# Substitutions in a minibinder against a Cocleimonas tRNA ligase domain

The target is a His/Gly/Thr/Pro-type tRNA ligase C-terminal domain-containing protein from Cocleimonas, possibly a single domain of it.

Target sequence: MYLSQSNIDELREKVEHGGGFQIALVPMQSETFLNVKLATDQLYQDLINEGLTVLVDDRKQKPQNKFEVIAFLKIHHRVVISSRSISAKVYEYKDLKTDEFEKIPQTSVVEFLKKRVFDAHNN

Starting minibinder: SKKEKIKKIVSKAKDILEDAEELVKEYPENKKELERFARNAKGFYNIIKELGEKGDEEKVLEAFLIFLLFVMDVLYDLNEEDLLENVEKLLQ

Computed backbone of the complex, before any changes:
Amino acid sequence: MYLSQSNIDELREKVEHGGGFQIALVPMQSETFLNVKLATDQLYQDLINEGLTVLVDDRKQKPQNKFEVIAFLKIHHRVVISSRSISAKVYEYKDLKTDEFEKIPQTSVVEFLKKRVFDAHNN
Amino acid sequence: SKKEKIKKIVSKAKDILEDAEELVKEYPENKKELERFARNAKGFYNIIKELGEKGDEEKVLEAFLIFLLFVMDVLYDLNEEDLLENVEKLLQ
């Protein structure tokens, strides 16, 4: 595929308008922990405001079932939000294409995810 | 035929997306959550439509069933018993 400016614009538009979900958020026990619910709601809104497509899986299901659904839907960027990780001021990110795991500071997670969505598109 | 089954599932997913958009109007006190649901429904519809264009009936059905599980979660929270019963029939 040629990487002309026209091709780049087509790929960017396809990611923004034609796909399913770029990011999955998995809150742990958000029905029990208000801090998890509020953090998830805030992160979701911030990501939507940046034009990203986001699935929040806050169903009352075992985490493994949610992870399997996220993999089936081909969502490559997964963020787990838990009461413990909020206390440590991080979110748990996994790149589902490479299987790499990182703890990302709450203050930089939006910019981190934007860069990863861009980098995955360009790679 | 496989084409007819896929077309029916894609059409049902589109109907559910339209219903999700109407629920925002019906439950203004839940606007934030229902706008999220409507965005989810659009994402699921796009996936189901793309799989349908590829002709993969089994993945279309699986994606649709996953979509219905998310729909049931929202309808349960709204106590929409009639709509919930209709969705449960589709899971059979």
């Amino acid at each position: 595929m040629y990487l002309s400016q026209s091709n780049i614009d087509e790929l960017r538009e396809k990611v923004e308008h034609g796909g399913g979900f770029q990011i999955a958020l998995v809150p742990m026990q958000s029905e029990t922990f208000l801090n998890v619910k509020l953090a998830t709601d805030q992160l979701y809104q911030d990501l939507i405001n940046e034009g990203l497509t986001v699935l929040v899986d806050d169903r009352k299901q075992k985490p493994q079932n949610k992870f399997e659904v996220i993999a089936f839907l081909k969502i490559h960027h997964r963020v787990v939000i838990s009461s413990r990780s909020i206390s440590a001021k991080v979110y748990e990110y996994k790149d589902l294409k490479t299987d790499e795991f990182e703890k990302i500071p709450q203050t930089s997670v939006v910019e981190f995810l934007k860069k990863r969505v861009f980098d995955a598109h360009n790679n | 035929s496989k084409k007819e089954k896929i077309k029916k599932i894609v059409s049902k997913a589109k109907d559910i997306l339209e219903d999700a958009e109407e629920l925002v109007k019906e439950y203004p006190e839940n606007k934030k959550e229902l706008e999220r649901f409507a965005r989810n429904a659009k994402g699921f519809y796009n996936i189901i439509k793309e799989l349908g264009e590829k002709g993969d009936e089994e993945k279309v059905l699986e994606a649709f069933l996953i979509f219905l599980l998310f729909v049931m979660d929202v309808l349960y929270d709204l106590n929409e018993e009639d709509l919930l019963e209709n969705v449960e029939k589709l899971l059979q």

All structures and binding outcomes here come from computed predictions of the interface, and none has been tested by experiment.

## Helices 2 and 3 against the target's strand and aromatic residues

The first design changes the binder's arginine 36 to alanine and phenylalanine 70 to tyrosine, and is predicted to bind much more weakly than its parent, the starting sequence. In the parent, Arg36 on helix 2 lies against the target's Tyr44 and Val56 and forms a salt bridge with Asp58. Phe70 on helix 3 rests on the target's Leu55, Asp57 and Arg59. Alanine removes charge and reach, while tyrosine adds a hydroxyl that needs room and a partner. The variant has no reliable pose, and either substitution could be responsible.

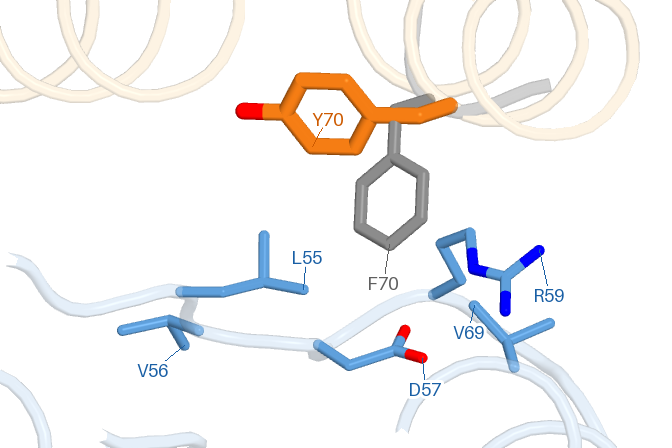
Phenylalanine 70 to tyrosine, overlaid on the parent's pose, with the old side chain gray, the new one orange and the target's Leu55, Val56, Asp57, Arg59 and Val69 blue. Each close-up shows one of several predicted models, with close polar atoms joined by dashes; the text counts only contacts that most of the models share.

With phenylalanine 44 changed to leucine and isoleucine 66 to phenylalanine, predicted binding is far weaker. The parent's Phe44, on helix 2, touches the target's Phe21 and Leu73, and its Ile66, on helix 3, touches Val69 and Phe72. Both substitutions keep hydrophobic character but alter shape. The complex cannot be placed with confidence, so the new contacts are unknown.

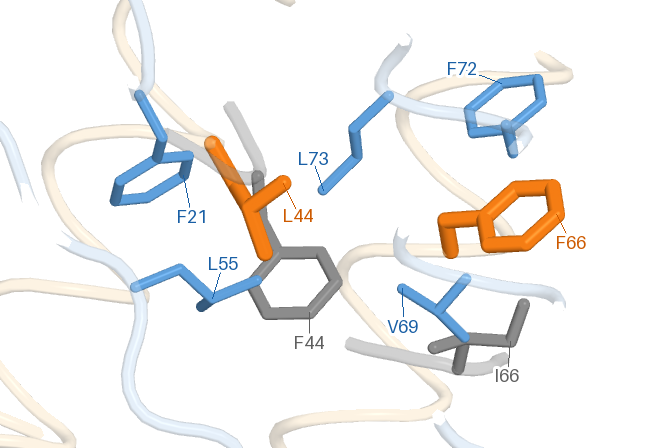
Phenylalanine 44 to leucine and isoleucine 66 to phenylalanine, with the target's Phe21, Leu55, Val69, Phe72 and Leu73.

Isoleucine 66 to phenylalanine alone is predicted to bind about as tightly as the parent, and is not kept. The ring retains the contacts with the target's Val69 and Phe72 and also reaches Glu68. The site seems to accept extra bulk without rewarding it, which points to Leu44, or the combination, as the previous design's problem.

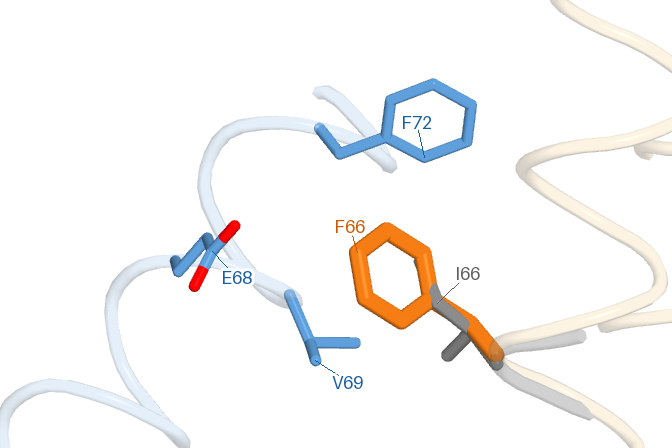
Isoleucine 66 to phenylalanine, beside the target's Glu68, Val69 and Phe72.

Phenylalanine 44 to tryptophan is predicted to bind much more weakly. The larger ring still meets the target's Phe21 and Leu73 and adds Val69. Elsewhere, the binder's Arg36 gains a salt bridge with the target's Asp41, while its Lys59 comes near the like charge of the target's Lys74. Tryptophan may be too bulky to seat well, though the contacts alone do not explain so large a loss.

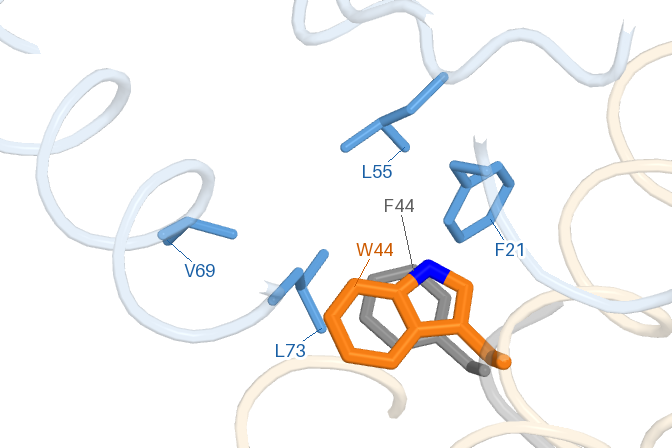
Phenylalanine 44 to tryptophan, among the target's Phe21, Leu55, Val69 and Leu73.

Changing arginine 36 to lysine and isoleucine 66 to serine gives far weaker predicted binding, with no dependable pose. Lysine keeps the positive charge but lacks the broad guanidinium group that arginine can offer the target's Asp58. Serine puts a small polar group where isoleucine covered the target's Val69 and Phe72. Both are plausible costs, and this design cannot separate them.

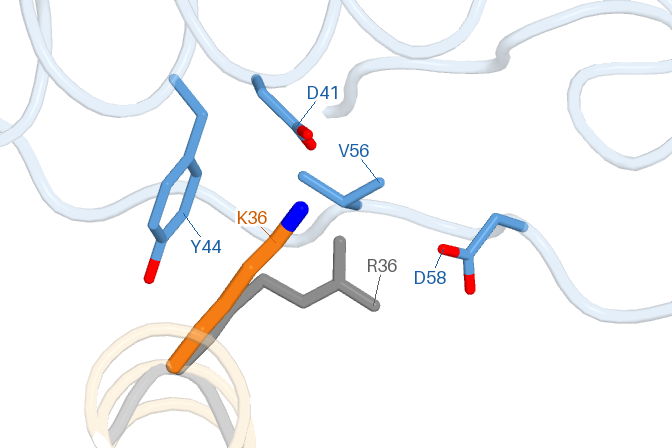
Arginine 36 to lysine, overlaid on the parent's pose near the target's Asp41, Tyr44, Val56 and Asp58.

The next design changes arginine 36 to serine and glutamate 62 to tyrosine, and is also predicted to bind much more weakly. Serine cannot reproduce the salt bridge to the target's Asp58. On helix 3, the parent's Glu62 lies against the target's Phe72, where an aromatic ring could in principle stack, but the modelled complex is too uncertain to show whether it does.

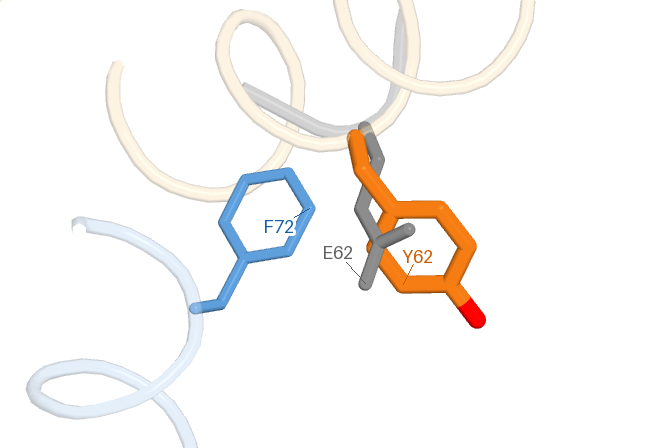
Glutamate 62 to tyrosine, superimposed on the parent's pose beside the target's Phe72.

Arginine 36 to tryptophan, together with arginine 39 to asparagine, is predicted to bind far more weakly. The parent's Arg39, one turn along helix 2 from Arg36, hydrogen-bonds to the target's Tyr44 and touches Ile48. The pair removes both positive charges from this stretch, which may matter near the target's acidic Asp41 and Asp58. No trustworthy pose emerges, and the parent remains the starting sequence.

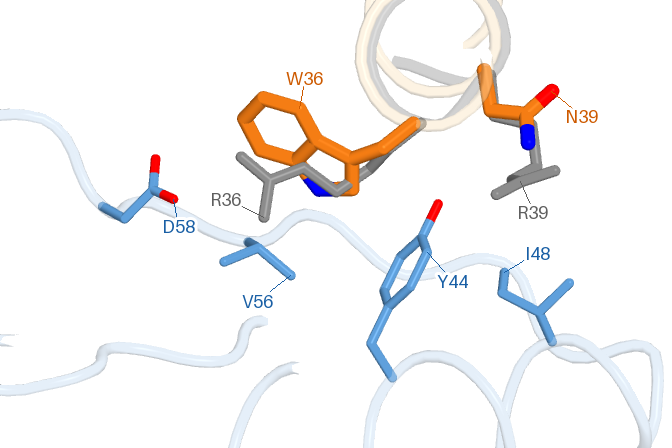
Arginine 36 to tryptophan and arginine 39 to asparagine, overlaid on the parent's pose with the target's Tyr44, Ile48, Val56 and Asp58.

## Helix 2 along the glycine-rich loop and neighboring strand

Glutamate 50 to phenylalanine is predicted to bind more tightly. The parent's Glu50 has no lasting contact with the target, whereas the new ring lies against the target's His17, in the loop that continues through Gly18, Gly19 and Gly20. An aromatic face suits histidine's flat ring, and the gain probably comes from extending the interface here. This design becomes the parent.

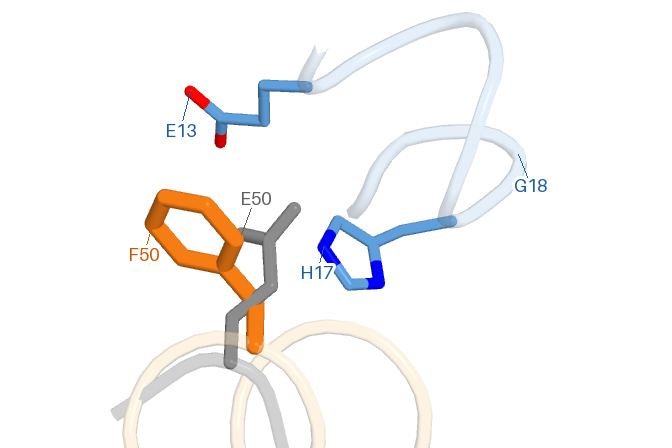
Glutamate 50 to phenylalanine, near the target's Glu13, His17 and Gly18.

When glycine 43 becomes glutamate, the design is predicted to bind more weakly. Gly43 only grazes the target's Gly20 and Phe21, while glutamate presses on both and on Thr53. Among other adjustments, the binder's Phe50 gains contact with the target's Val15, but its Arg39 loses the target's Ile48 and its Ile47 loses Leu73. A long, charged side chain in this narrow space probably disturbs the neighboring packing.

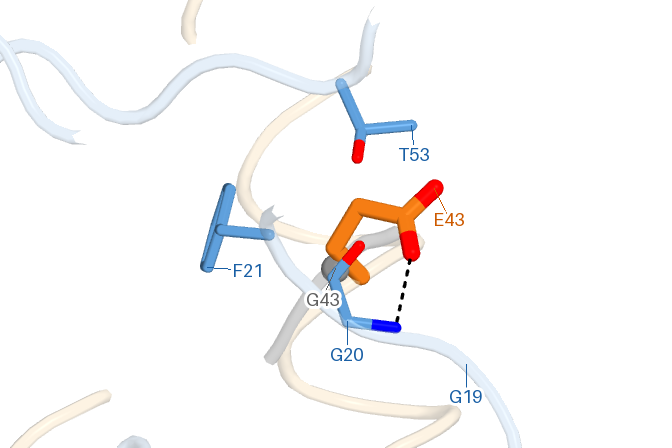
Glycine 43 to glutamate, with the target's Gly19, Gly20, Phe21 and Thr53.

Phenylalanine 44 to leucine, now on its own, is predicted to bind much more weakly. In this parent, Phe44 spans the target's Phe21, Leu55 and Leu73, but leucine no longer reaches Leu55. The binder's Asn40 packs against that residue and its Arg36 gains a salt bridge with the target's Asp41, apparently without compensating. Taken with the tryptophan result, this suggests a site that fits phenylalanine's size and shape closely.

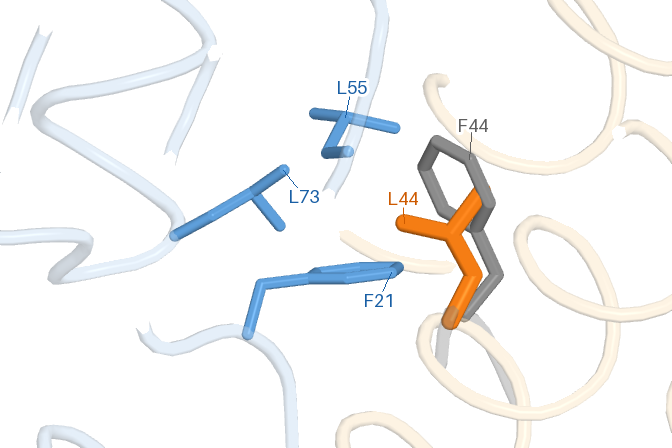
Phenylalanine 44 to leucine, against the target's Phe21, Leu55 and Leu73.

Predicted binding is far weaker for arginine 39 to valine with asparagine 40 to proline, and the pose is unresolved. Valine cannot make Arg39's hydrogen bond to the target's Tyr44. The parent's Asn40 only brushes the target's Phe21, Val54 and Leu55, but it sits within helix 2, where proline would remove a backbone hydrogen bond. The loss could reflect a distorted helix, the missing arginine or both.

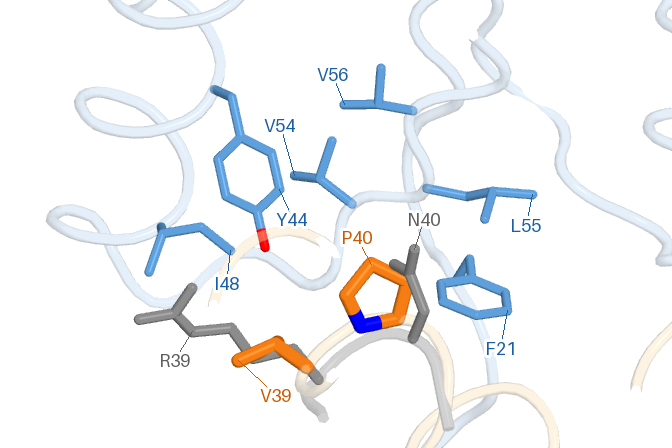
Arginine 39 to valine and asparagine 40 to proline, overlaid on the parent's pose with the target's Phe21, Tyr44, Ile48, Val54, Leu55 and Val56.

A design with arginine 36 to phenylalanine and phenylalanine 50 to tyrosine is predicted to bind much more weakly, again without a credible pose. Tyrosine keeps a ring that could meet the target's His17, while Phe36 cannot pair with the target's Asp58. Every replacement of Arg36 has accompanied a large loss, making it the likelier cause, though it has never been changed alone.

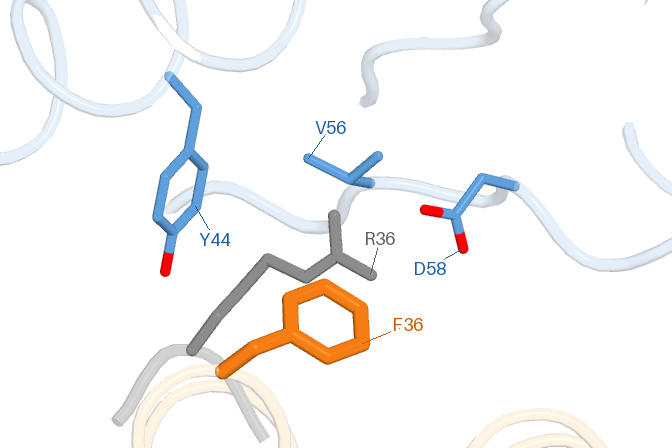
Arginine 36 to phenylalanine, superimposed on the parent's pose near the target's Tyr44, Val56 and Asp58.

## The Phe72 patch and the center of helix 2

Phenylalanine 37 to leucine, with glutamate 62 to lysine, is predicted to bind more tightly. Neither residue at binder position 37 has steady contact with the target, and Lys62 lies on the target's Phe72 as Glu62 did.

The contacts change elsewhere. The binder's Arg36 leaves the target's Tyr44 and Val56 to pack on Asp58 and hydrogen-bond to its backbone. The binder's Lys32 gains contact with the target's Lys37, and its Arg39 loses the hydrogen bond to Tyr44. Leucine may let helix 2 settle differently, or lysine's charge may suit the aromatic ring, but neither can be credited alone. Both join Phe50 in the new parent.

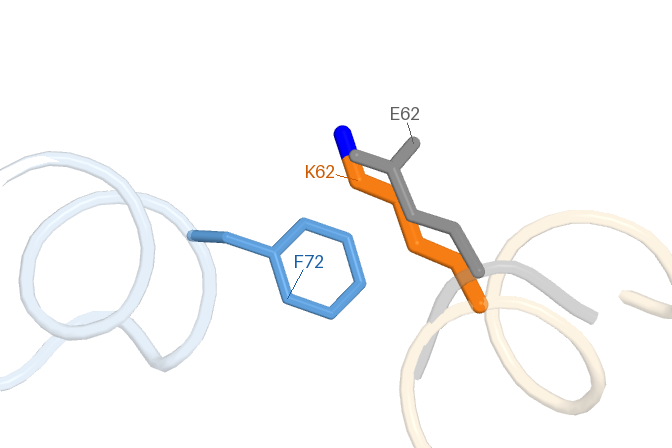
Glutamate 62 to lysine, beside the target's Phe72.

For asparagine 40 to histidine and glycine 43 to glutamate, the prediction is much weaker binding. In this parent, Asn40 rests on the target's Leu55 and hydrogen-bonds to the backbone of Val56. The variant's pose shifts, with His40 bonding to the target's Asp58 and Glu43 leaving the Gly20 and Phe21 region to bond to Tyr44. The binder's Arg36 also loses its hydrogen bond to the target's Asp58 backbone. The larger side chains seem to find partners only by displacing the binder.

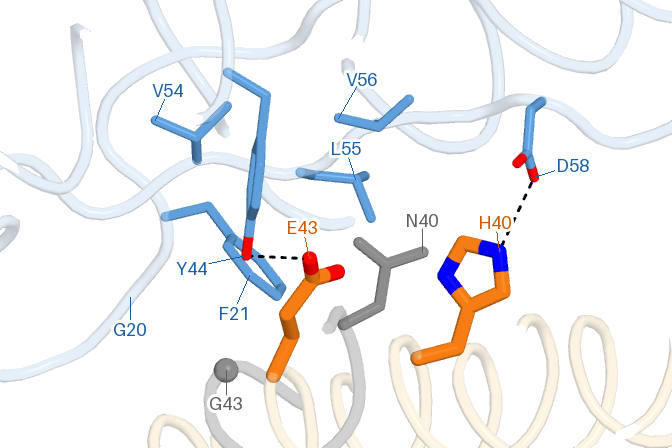
Asparagine 40 to histidine and glycine 43 to glutamate, with the target's Gly20, Phe21, Tyr44, Val54, Leu55, Val56 and Asp58.

On this parent, phenylalanine 44 to leucine is predicted to bind more weakly, by a plain but smaller margin than before. Leucine again keeps the target's Phe21 and Leu73 and loses Leu55. The pose moves, and the binder's Arg36 trades its packing and backbone bond at the target's Asp58 for contact with Tyr44 and Val56. The loss in both backgrounds supports a need for phenylalanine's reach.

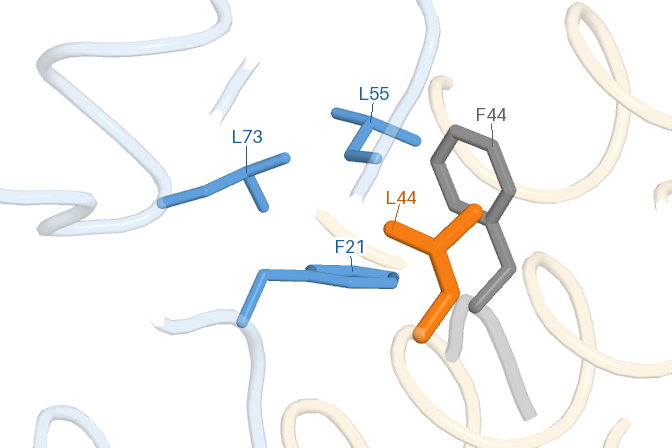
Phenylalanine 44 to leucine in the Leu37 and Lys62 background, with the target's Phe21, Leu55 and Leu73.

## The edges of the interface

Leucine 69 to alanine with aspartate 73 to serine leaves predicted binding about the same, and the parent stays. Position 69 on helix 3 only skims the target's Arg59 either way. Asp73 packs on Arg59 and makes a salt bridge and a backbone hydrogen bond with the target's Lys60, while serine keeps only a light touch on Arg59. The binder's Lys32 gains a salt bridge with the target's Asp41, and its Arg36 moves back toward Tyr44. These rearrangements may offset the loss, or the Lys60 pairing may contribute little.

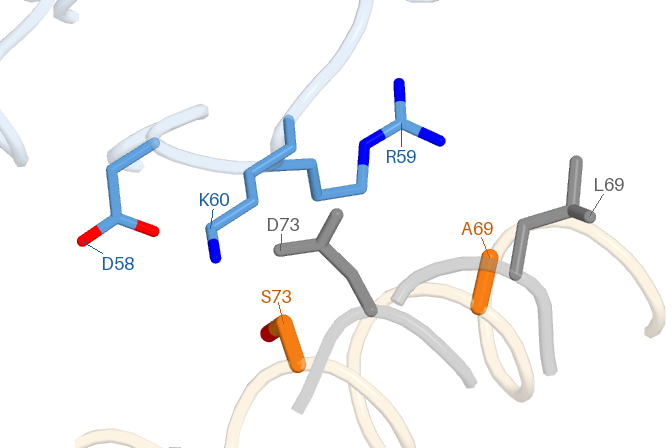
Leucine 69 to alanine and aspartate 73 to serine, near the target's Asp58, Arg59 and Lys60.

Lysine 49 to leucine is predicted to bind neither more tightly nor more weakly, and is not carried forward. Neither side chain at this helix 2 position holds a contact with the target, so the added hydrophobic surface appears to go unused. Elsewhere, the binder's Asp73 comes close to the like-charged Asp58 of the target, with no evident cost.

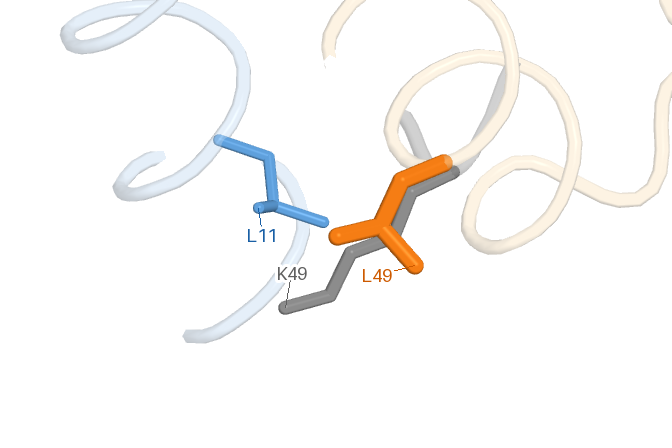
Lysine 49 to leucine, with the parent overlaid on the new pose and the target's Leu11 drawn.

## The best design and what the target favors

The best design carries glutamate 50 to phenylalanine, phenylalanine 37 to leucine and glutamate 62 to lysine. It is predicted to bind much more tightly than the starting minibinder, with a confidently modelled interface.

Its sequence: SKKEKIKKIVSKAKDILEDAEELVKEYPENKKELERLARNAKGFYNIIKFLGEKGDEEKVLKAFLIFLLFVMDVLYDLNEEDLLENVEKLLQ

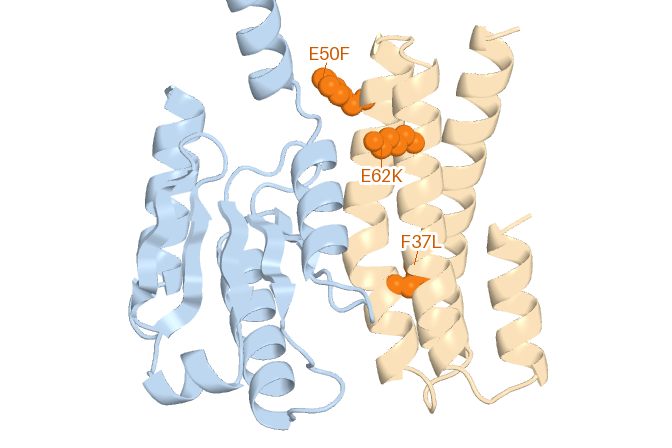
The whole complex, with the target pale blue, the binder pale orange and the side chains that differ from the start as orange spheres.

The predictions favor a closely fitted hydrophobic center on helix 2. Binder position 44 suits phenylalanine, spanning the target's Phe21, Leu55 and Leu73, with Ile47 packing alongside. Toward the target's glycine-rich loop, the binder keeps Gly43 small, hydrogen-bonds through Asn46 to the Gly19 backbone, and benefits from Phe50 on His17.

Near the target's Asp41 and Asp58, the favored designs keep arginines at 36 and 39 for salt bridges and Asn40 for the target's Val56 backbone, although all three were changed only in pairs. On helix 3, Phe70 covers the target's Leu55, and either isoleucine or phenylalanine serves at 66 against Val69 and Phe72. Lys59 and Lys62 also lie on the target's Phe72, with Lys62 supported only in combination with Leu37. Binder positions 49, 69 and 73 appear more tolerant.

The predictions argue against leucine or tryptophan at 44 and glutamate at 43, and suggest caution about removing the arginines or putting proline in helix 2. Added contacts are not enough on this target, where they often come with a disturbed fit elsewhere.